# A nanobody against the histidine phosphotransferase ChpT

The target is a protein from Paracoccaceae bacteria that contains the C-terminal domain of the histidine phosphotransferase ChpT. The site is a face built of β-strands, together with neighbouring loops. The binder is a nanobody of 113 residues, with three variable loops, CDR1 to CDR3, on a supporting framework.

Target sequence: MTQDDLAGLVAVRICHDLVNPVGAIGNAADLMHELAGADTREELELVRQSATRASAMLRLLRLAFGAPADGTGGMSRSELHDVVMEGLGSRHVEMRWSGLEGPAVGLPAARCMALMALCGRSLLGMRGRITVTMAFDGAWPTGLAAEGESATLDADARAWLSGEPTHRLPEPRRVELALLPGALAAAGARLVSRSAPGSVLLTALPA

Starting nanobody: DVQLVESGGGLVQPGGSLRLSCAASESIFSINVMAWYRQGPGEQRELVAVILDDGDSAYADSVKGRFTISRDNAKNMVYLLMSNLRPEDTAVYYCNRFAREPWGQGTQVTVSS

In silico complex, binder last:
Amino acid sequence: MTQDDLAGLVAVRICHDLVNPVGAIGNAADLMHELAGADTREELELVRQSATRASAMLRLLRLAFGAPADGTGGMSRSELHDVVMEGLGSRHVEMRWSGLEGPAVGLPAARCMALMALCGRSLLGMRGRITVTMAFDGAWPTGLAAEGESATLDADARAWLSGEPTHRLPEPRRVELALLPGALAAAGARLVSRSAPGSVLLTALPA
Amino acid sequence: DVQLVESGGGLVQPGGSLRLSCAASESIFSINVMAWYRQGPGEQRELVAVILDDGDSAYADSVKGRFTISRDNAKNMVYLLMSNLRPEDTAVYYCNRFAREPWGQGTQVTVSS
Repeated sequence: MTQDDLAGLVAVRICHDLVNPVGAIGNAADLMHELAGADTREELELVRQSATRASAMLRLLRLAFGAPADGTGGMSRSELHDVVMEGLGSRHVEMRWSGLEGPAVGLPAARCMALMALCGRSLLGMRGRITVTMAFDGAWPTGLAAEGESATLDADARAWLSGEPTHRLPEPRRVELALLPGALAAAGARLVSRSAPGSVLLTALPA
Repeated sequence: DVQLVESGGGLVQPGGSLRLSCAASESIFSINVMAWYRQGPGEQRELVAVILDDGDSAYADSVKGRFTISRDNAKNMVYLLMSNLRPEDTAVYYCNRFAREPWGQGTQVTVSS
């Protein structure tokens, strides 16, 4: 699996994630144009909501998939929480987070935590709960639990998360599963995954 | 759901040691990750240590080298051996399944001269 292969999948993933909110903006704008002079409050609200949704998704994807910063910067835990919460935004998924009152985390670690959140969302399925637990005084250990009726750690996900270099390429919607082990290694951590019925646990430990 | 009972806290002098215990009410040691947390006065619960079902473990930076987490899967027990205790370790200590409801009552550790 090469970096060029994963970059292409990331590009497709970003396009796929944005197609619905951008399409909704266009549809609402077309209808407002057709209704010129009429009450268009509902259409304008749809534009506002869709733009907000697209912006939130983009912030999360930039953090998770973007190029690493040089490592001198950090992100407050509350900002990281907000980027993840707003970017994953779903009325079907409850998000819980502990350890928010600790110090800022370095950008490489923040990227890993955003990737862990995307992985948890992917493994959760349609609905459930994601719980993130951060160490009080540093980036690691950090854990993520995805709990829901459909939460599963299938054989492909297990292979990608273990960093198996010869495993097949993921679909674009699952690309984060292949990216996470390398990102953690670059941040000085390693990943352990575990599962039980209705539960998947991702734990980042110091290397 | 699993009920968790913490014990082993107490009053200890700086430099002393304590061993905390956590008993699970159910036999489910398919629980892949267990953790110890602590909560000081007016603070949020904070993660102290984690242990996986295979014994692999990790610690918050401030407790590395002083605390040891362990588990006995056959007895449904998790332990925290705390040594070289400092006044800043004073807190209520909880064990948990990675910050999931419900929480136990916790066990008080007080380090003072």

Residues are numbered sequentially along each chain, not by an antibody scheme. All structures and effects described here come from a prediction model rather than from measurement, and real binding may differ.

At the start, the nanobody's CDR3 lies over target Gly143 and Glu147, aspartates in CDR2 pair with target Arg190 and Arg194, and the framework reaches the target loop carrying Phe136 and Asp137. Each mutant is made from, and compared with, the baseline, meaning the best design up to that point.

## CDR2 and CDR3 across the strands

The first mutant combines Leu52Ala in CDR2 with Ala99Pro in CDR3, and it is a better predicted binder. Leu52 rests against target Val192, whereas the smaller alanine only brushes Leu205. At position 99, alanine hardly reaches target Thr131 and Thr133, but proline lies against Gly143, Leu144 and Ala145 and makes a backbone hydrogen bond to Thr133. The nanobody settles in a different position, giving up the contact of its Tyr37 with target Thr133 and the hydrogen bonds of its Ser62 to target Asp137. A rigid proline ring plausibly suits a flat strand surface, although the two substitutions cannot be credited separately. Both enter the baseline.

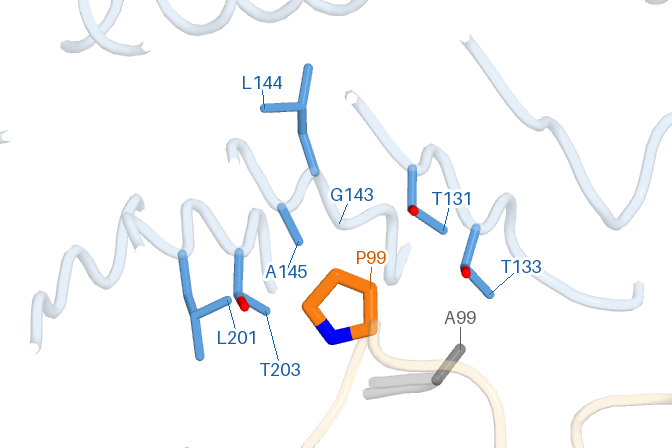
Ala99Pro near target Thr133, Gly143, Leu144 and Ala145, with the old binder overlaid on the new pose; the old side chain is gray, the new one orange and target residues blue. Each close-up shows one of several predicted models, with close polar atoms joined by dashes; only those that persist from model to model count as bonds in the text.

Glu101Gln, in the nanobody's CDR3, gives a poorer predicted binder. The glutamate is only loosely in touch with target Arg96 and Thr131, while glutamine forms hydrogen bonds to Ser98 and Thr133. Extra hydrogen bonds need not help, since polar groups give up water to form them. The loss of a negative charge near Arg96 may also matter. The baseline keeps its glutamate.

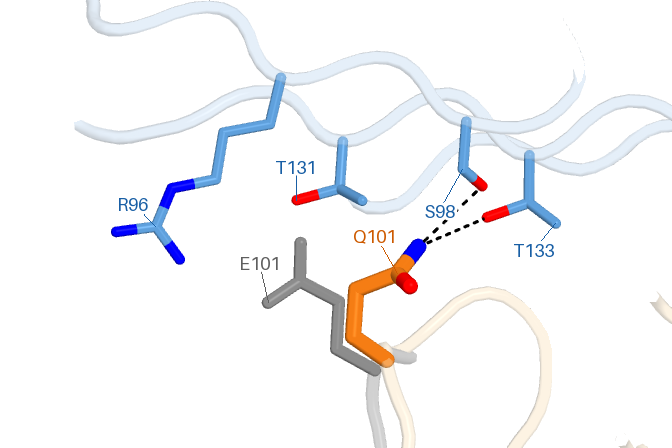
Binder Glu101Gln among target Arg96, Ser98, Thr131 and Thr133.

With Asp56Phe, Ser57Thr and Tyr59Phe together in CDR2, the nanobody is a better predicted binder. Asp56 forms a salt bridge with target Arg190; phenylalanine instead lies against Pro141, Leu205 and Pro206. Position 57 has no lasting contact either way, and Phe59 grazes target Phe136, where tyrosine has no stable contact. Elsewhere, binder Lys64 gains a salt bridge to target Asp137, and binder Asp53 loses its bridge to Arg194. Covering a hydrophobic patch with an aromatic ring is the likeliest source of the gain, though it is not tested alone. All three substitutions are carried forward.

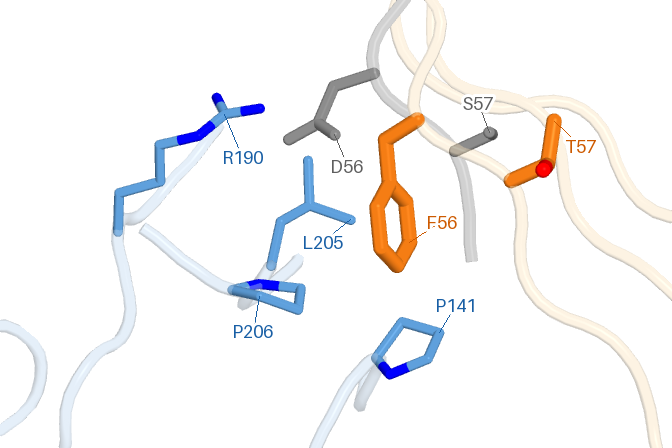
Asp56Phe and Ser57Thr, shown with target Pro141, Arg190, Leu205 and Pro206.

Arg100Leu in CDR3 also makes a better predicted binder. Arginine pairs with target Glu147 and touches Leu201; leucine sits against both without the salt bridge. Binder Leu47 and Phe98 now reach target Ala135, while the Lys64 salt bridge and a hydrogen bond from binder Asn32 to target Arg194 disappear. An exposed ion pair competes with water, so a compact nonpolar side chain beside Leu201 may be worth more. Leu100 joins the baseline.

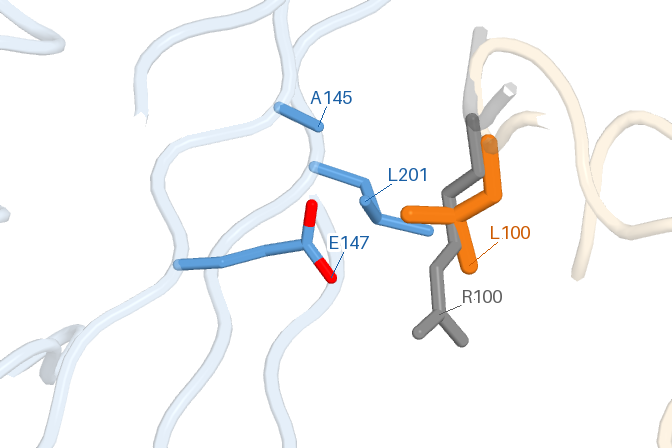
Arg100Leu beside target Ala145, Glu147 and Leu201.

## The centre of the site and its flanks

Phe98Met, in CDR3, yields a far poorer predicted binder. The phenylalanine occupies the middle of the site, against target Thr133, Ala135, Pro141, Thr142, Gly143 and Thr203. With methionine, the model finds no reliable placement for the nanobody. Glycine has no side chain, so Gly143 probably leaves a shallow floor that a flat ring covers better than a flexible chain can. Phe98 stays.

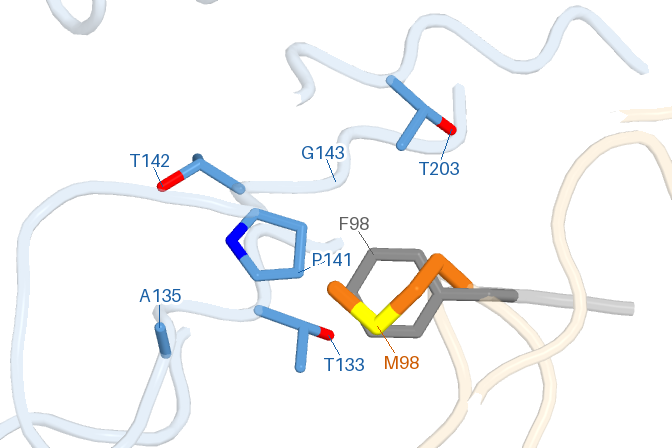
Phe98Met with target Thr133, Ala135, Pro141, Thr142, Gly143 and Thr203.

Pairing Ile31Asn in CDR1 with Phe59Trp in CDR2 produces a poorer predicted binder. Asparagine keeps both the backbone hydrogen bond and the close contact that isoleucine makes with target Arg194. Tryptophan loses the light touch of Phe59 on target Phe136. Binder Arg97 gains contact with target Leu201, but Leu47 and Phe98 withdraw from target Ala135. These small changes do not single out a cause, and neither substitution is kept.

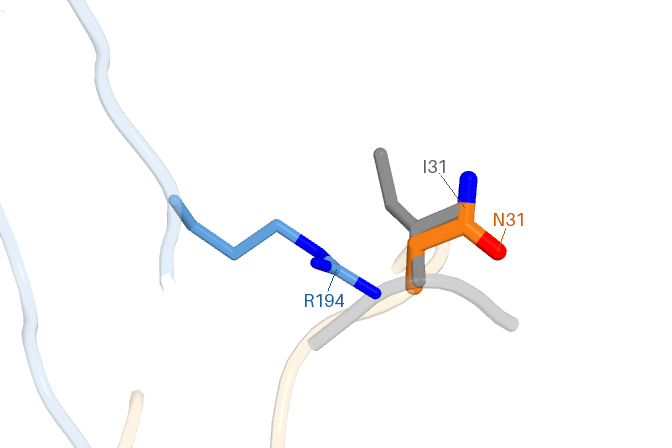
Ile31Asn next to target Arg194.

The mutant carrying Ile31Leu and Phe98Leu is a much poorer predicted binder. Leu31 touches target Ala196 in place of the hydrogen bond and contact with Arg194. Leu98 still reaches target Pro141 and Thr203, but leaves Thr133, Ala135, Thr142 and Gly143. Together with the methionine result, this suggests that hydrophobicity at position 98 is not enough without the ring's breadth, although the change at 31 may share the blame. The baseline is unchanged.

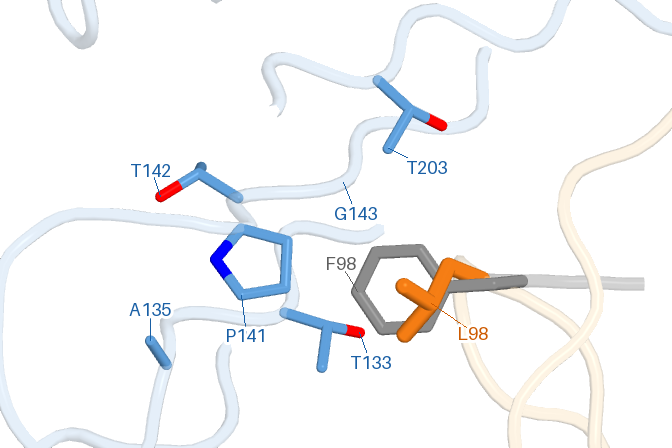
Phe98Leu with target Thr133, Ala135, Pro141, Thr142, Gly143 and Thr203.

Phe59Trp on its own leaves the nanobody a poorer predicted binder, and it is dropped. Both rings make only glancing contact with target Phe136, so the contacts do not explain the loss. The result does show that tryptophan could account for the earlier setback with Ile31Asn, leaving the effect of that asparagine open.

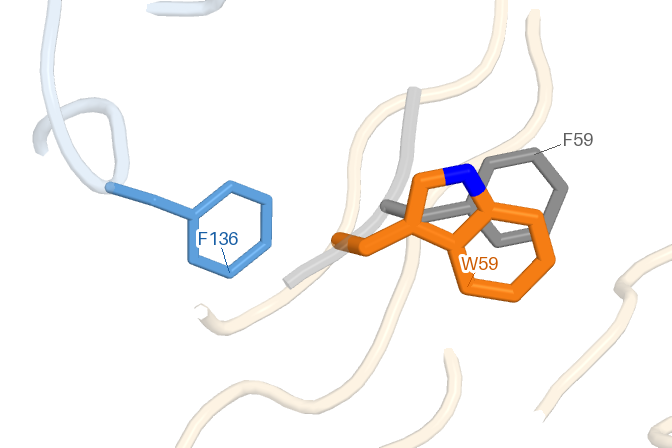
Phe59Trp near target Phe136.

A poorer predicted binder also results from Ala52Ser in CDR2. Alanine and serine each just skim target Arg190 and Leu205. Binder Lys64 regains its salt bridge to target Asp137 and Leu100 reaches target Ala145, but Phe98 loses target Ala135. The added hydroxyl finds no hydrogen bond on the target and may be unwelcome beside Leu205. Alanine is retained.

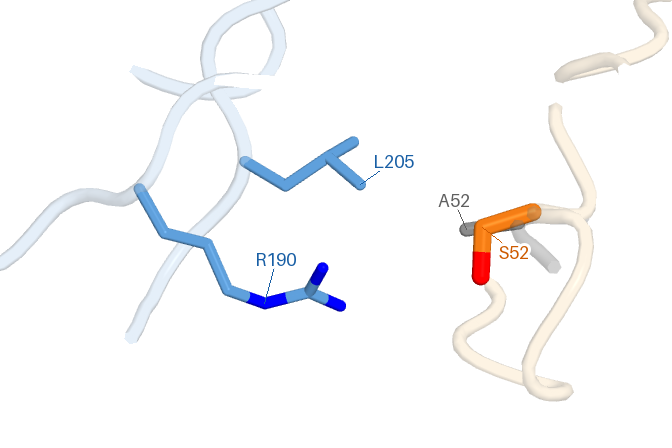
Ala52Ser beside target Arg190 and Leu205.

## The CDR loops in combination

Val33Leu, Phe59Asn and Pro99Trp, one in each CDR, together make a far poorer predicted binder. In the baseline, Val33 rests on target Thr203, Phe59 grazes Phe136, and Pro99 lies along Gly143, Leu144 and Ala145. The mutant cannot be placed on the target with any certainty. Tryptophan may be too bulky where proline fits closely, but either of the other substitutions could contribute. None is kept.

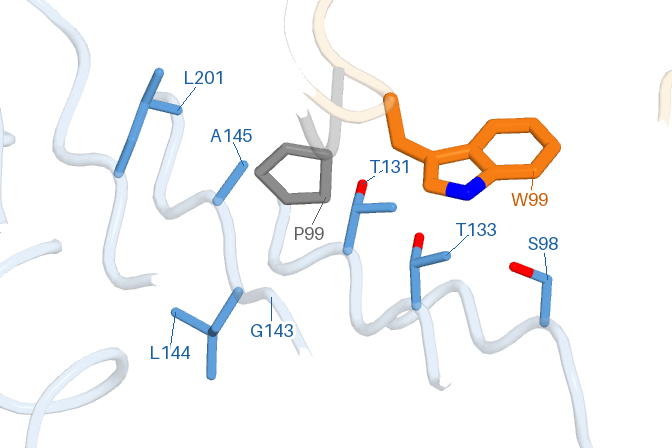
Pro99Trp overlaid on the baseline pose, near target Thr131, Thr133, Gly143, Leu144, Ala145 and Leu201.

Ala52Asn, Phe59Met and Leu100Ile likewise give a much poorer predicted binder. Binder Ala52 and Phe59 have only marginal contacts in the baseline, while Leu100 sits against target Glu147 and Leu201. Again no dependable complex emerges, so there are no new contacts to read. Asparagine repeats the polarity of serine at 52, and isoleucine branches closer to the backbone than leucine; either might disturb the fit. The baseline stands.

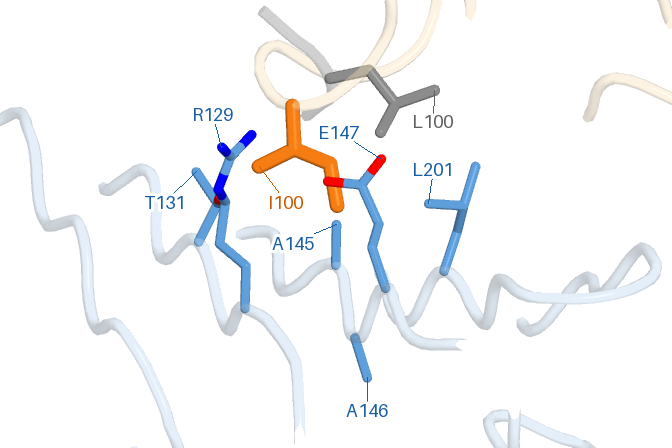
Leu100Ile overlaid on the baseline pose, near target Thr131, Ala145, Glu147 and Leu201.

When Phe56Trp is combined with Leu100His and Glu101Asp, the result is a far poorer predicted binder. Locally, little is lost. Trp56 covers the same target Pro141, Leu205 and Pro206, and His100 keeps Glu147 and Leu201 while adding a hydrogen bond to Glu147. Asp101 preserves the salt bridge that binder Glu101 makes with target Arg96 in this baseline. Further away, some contacts appear, including the Lys64 salt bridge, but binder Ile31 loses its hydrogen bond to target Arg194, and Leu47 and Phe98 lose target Ala135. The nanobody may be seated less well, though the contacts hardly explain so large a drop. All three are discarded.

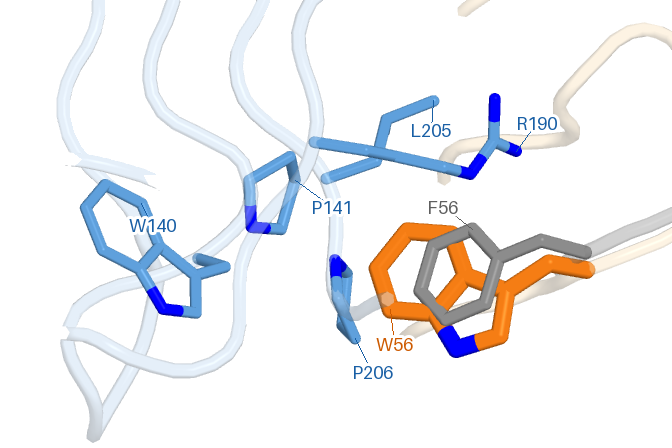
Phe56Trp with target Trp140, Pro141, Arg190, Leu205 and Pro206.

## The target loop and the adjoining strands

Asp53Val, Ala58Trp and Phe59Met, all in CDR2, make a better predicted binder. Valine gives up the salt bridge that Asp53 makes with target Arg194 in this baseline, and neither Val53 nor Met59 holds a persistent contact. Ala58 touches target Phe136 and Pro141, whereas tryptophan spans Ala135 and Pro141. The framework readjusts: binder Leu47 and Ala60 leave target Phe136, Glu46 meets it, Gln44 reaches target Glu101, and Asp61 makes a backbone hydrogen bond to target Asp137. Binder Phe56 lets go of Pro141.

The large ring may fill space along the target loop, but its effect is not isolated. Met59 is evidently tolerated here, which points towards Asn52 or Ile100 in the earlier mutant that contained it. All three substitutions pass into the baseline.

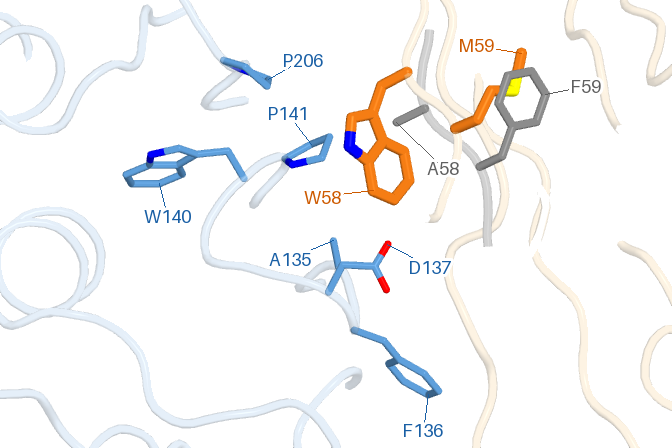
Ala58Trp and Phe59Met beside target Ala135, Phe136, Asp137, Trp140, Pro141 and Pro206.

Trp58Ala with Pro99Thr is a far poorer predicted binder. Alanine returns to target Phe136 and Pro141, and the neighbouring contacts largely revert with it. Thr99 still lies along target Gly143, Leu144 and Ala145 and touches Thr131 and Thr133, but it lacks proline's backbone hydrogen bond to Thr133 and its contact with Leu201. Since earlier baselines manage with Ala58, the loss of proline's shape and rigidity is a reasonable suspect, though both changes may count. Neither is adopted.

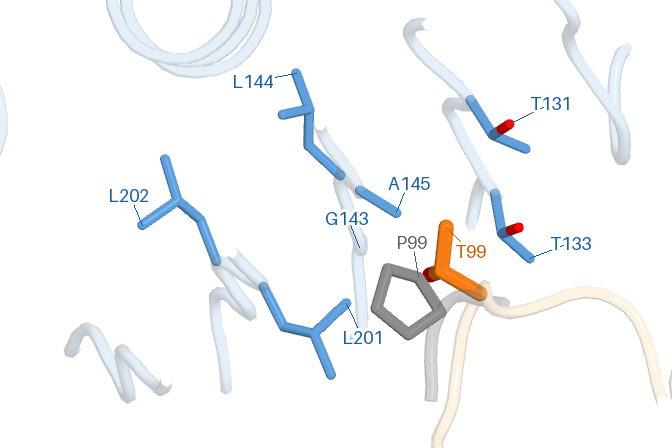
Pro99Thr with target Thr131, Thr133, Gly143, Leu144, Ala145 and Leu201.

Val50Ser in CDR2, with Pro99Leu and Leu100Pro in CDR3, gives a much poorer predicted binder. In the baseline, Val50 only brushes target Pro141 and Leu205, while Pro99 and Leu100 cover the strands from Thr133 across to Glu147 and Leu201. The model offers no trustworthy arrangement for the mutant. Swapping proline and leucine preserves the loop's composition but moves its backbone constraint, which probably changes its shape; the serine's part is unknown. The baseline stays as it is.

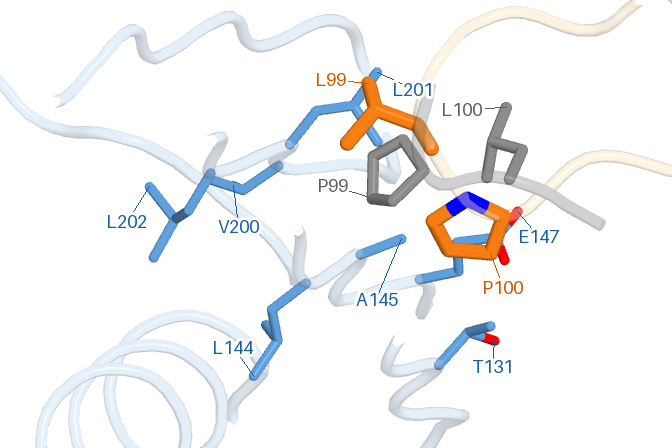
Pro99Leu and Leu100Pro overlaid on the baseline pose, near target Thr131, Leu144, Ala145, Glu147 and Leu201.

## The whole interface

The best design overall carries Leu52Ala, Asp53Val, Asp56Phe, Ser57Thr, Ala58Trp, Tyr59Met, Ala99Pro and Arg100Leu. It is a far better predicted binder than the starting nanobody, and its interface is modelled with confidence.

Final nanobody: DVQLVESGGGLVQPGGSLRLSCAASESIFSINVMAWYRQGPGEQRELVAVIAVDGFTWMADSVKGRFTISRDNAKNMVYLLMSNLRPEDTAVYYCNRFPLEPWGQGTQVTVSS

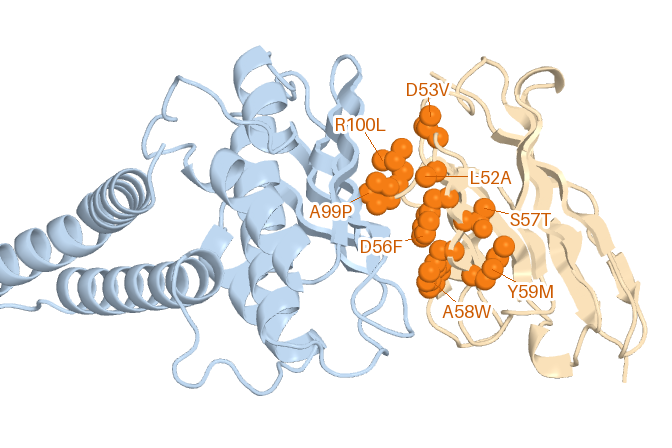
The final complex, with the target pale blue, the binder pale orange and the side chains that differ from the start as orange spheres.

## What this target wants

The predictions favor a largely nonpolar CDR3 fitted closely to the strands. Binder position 98 wants phenylalanine over target Gly143 and its neighbours, and position 100 does better with leucine than arginine beside Leu201. Between them, proline is favored at 99, although it is only ever tested alongside other substitutions. In CDR2, the favored designs place aromatic rings at 56, on target Leu205 and Pro206, and at 58, on Ala135 and Pro141, with a small nonpolar residue at 52.

Polar contacts remain around this core: binder Glu101 with target Arg96, binder Asp54 with target Arg190, and the backbone hydrogen bond from binder Ile31 to target Arg194. The predictions argue against replacing Phe98 with an aliphatic side chain, displacing Pro99, neutralizing binder Glu101, adding polarity at 52 or placing tryptophan at 59. Across these mutants, they favor a close nonpolar fit over simply adding salt bridges and hydrogen bonds.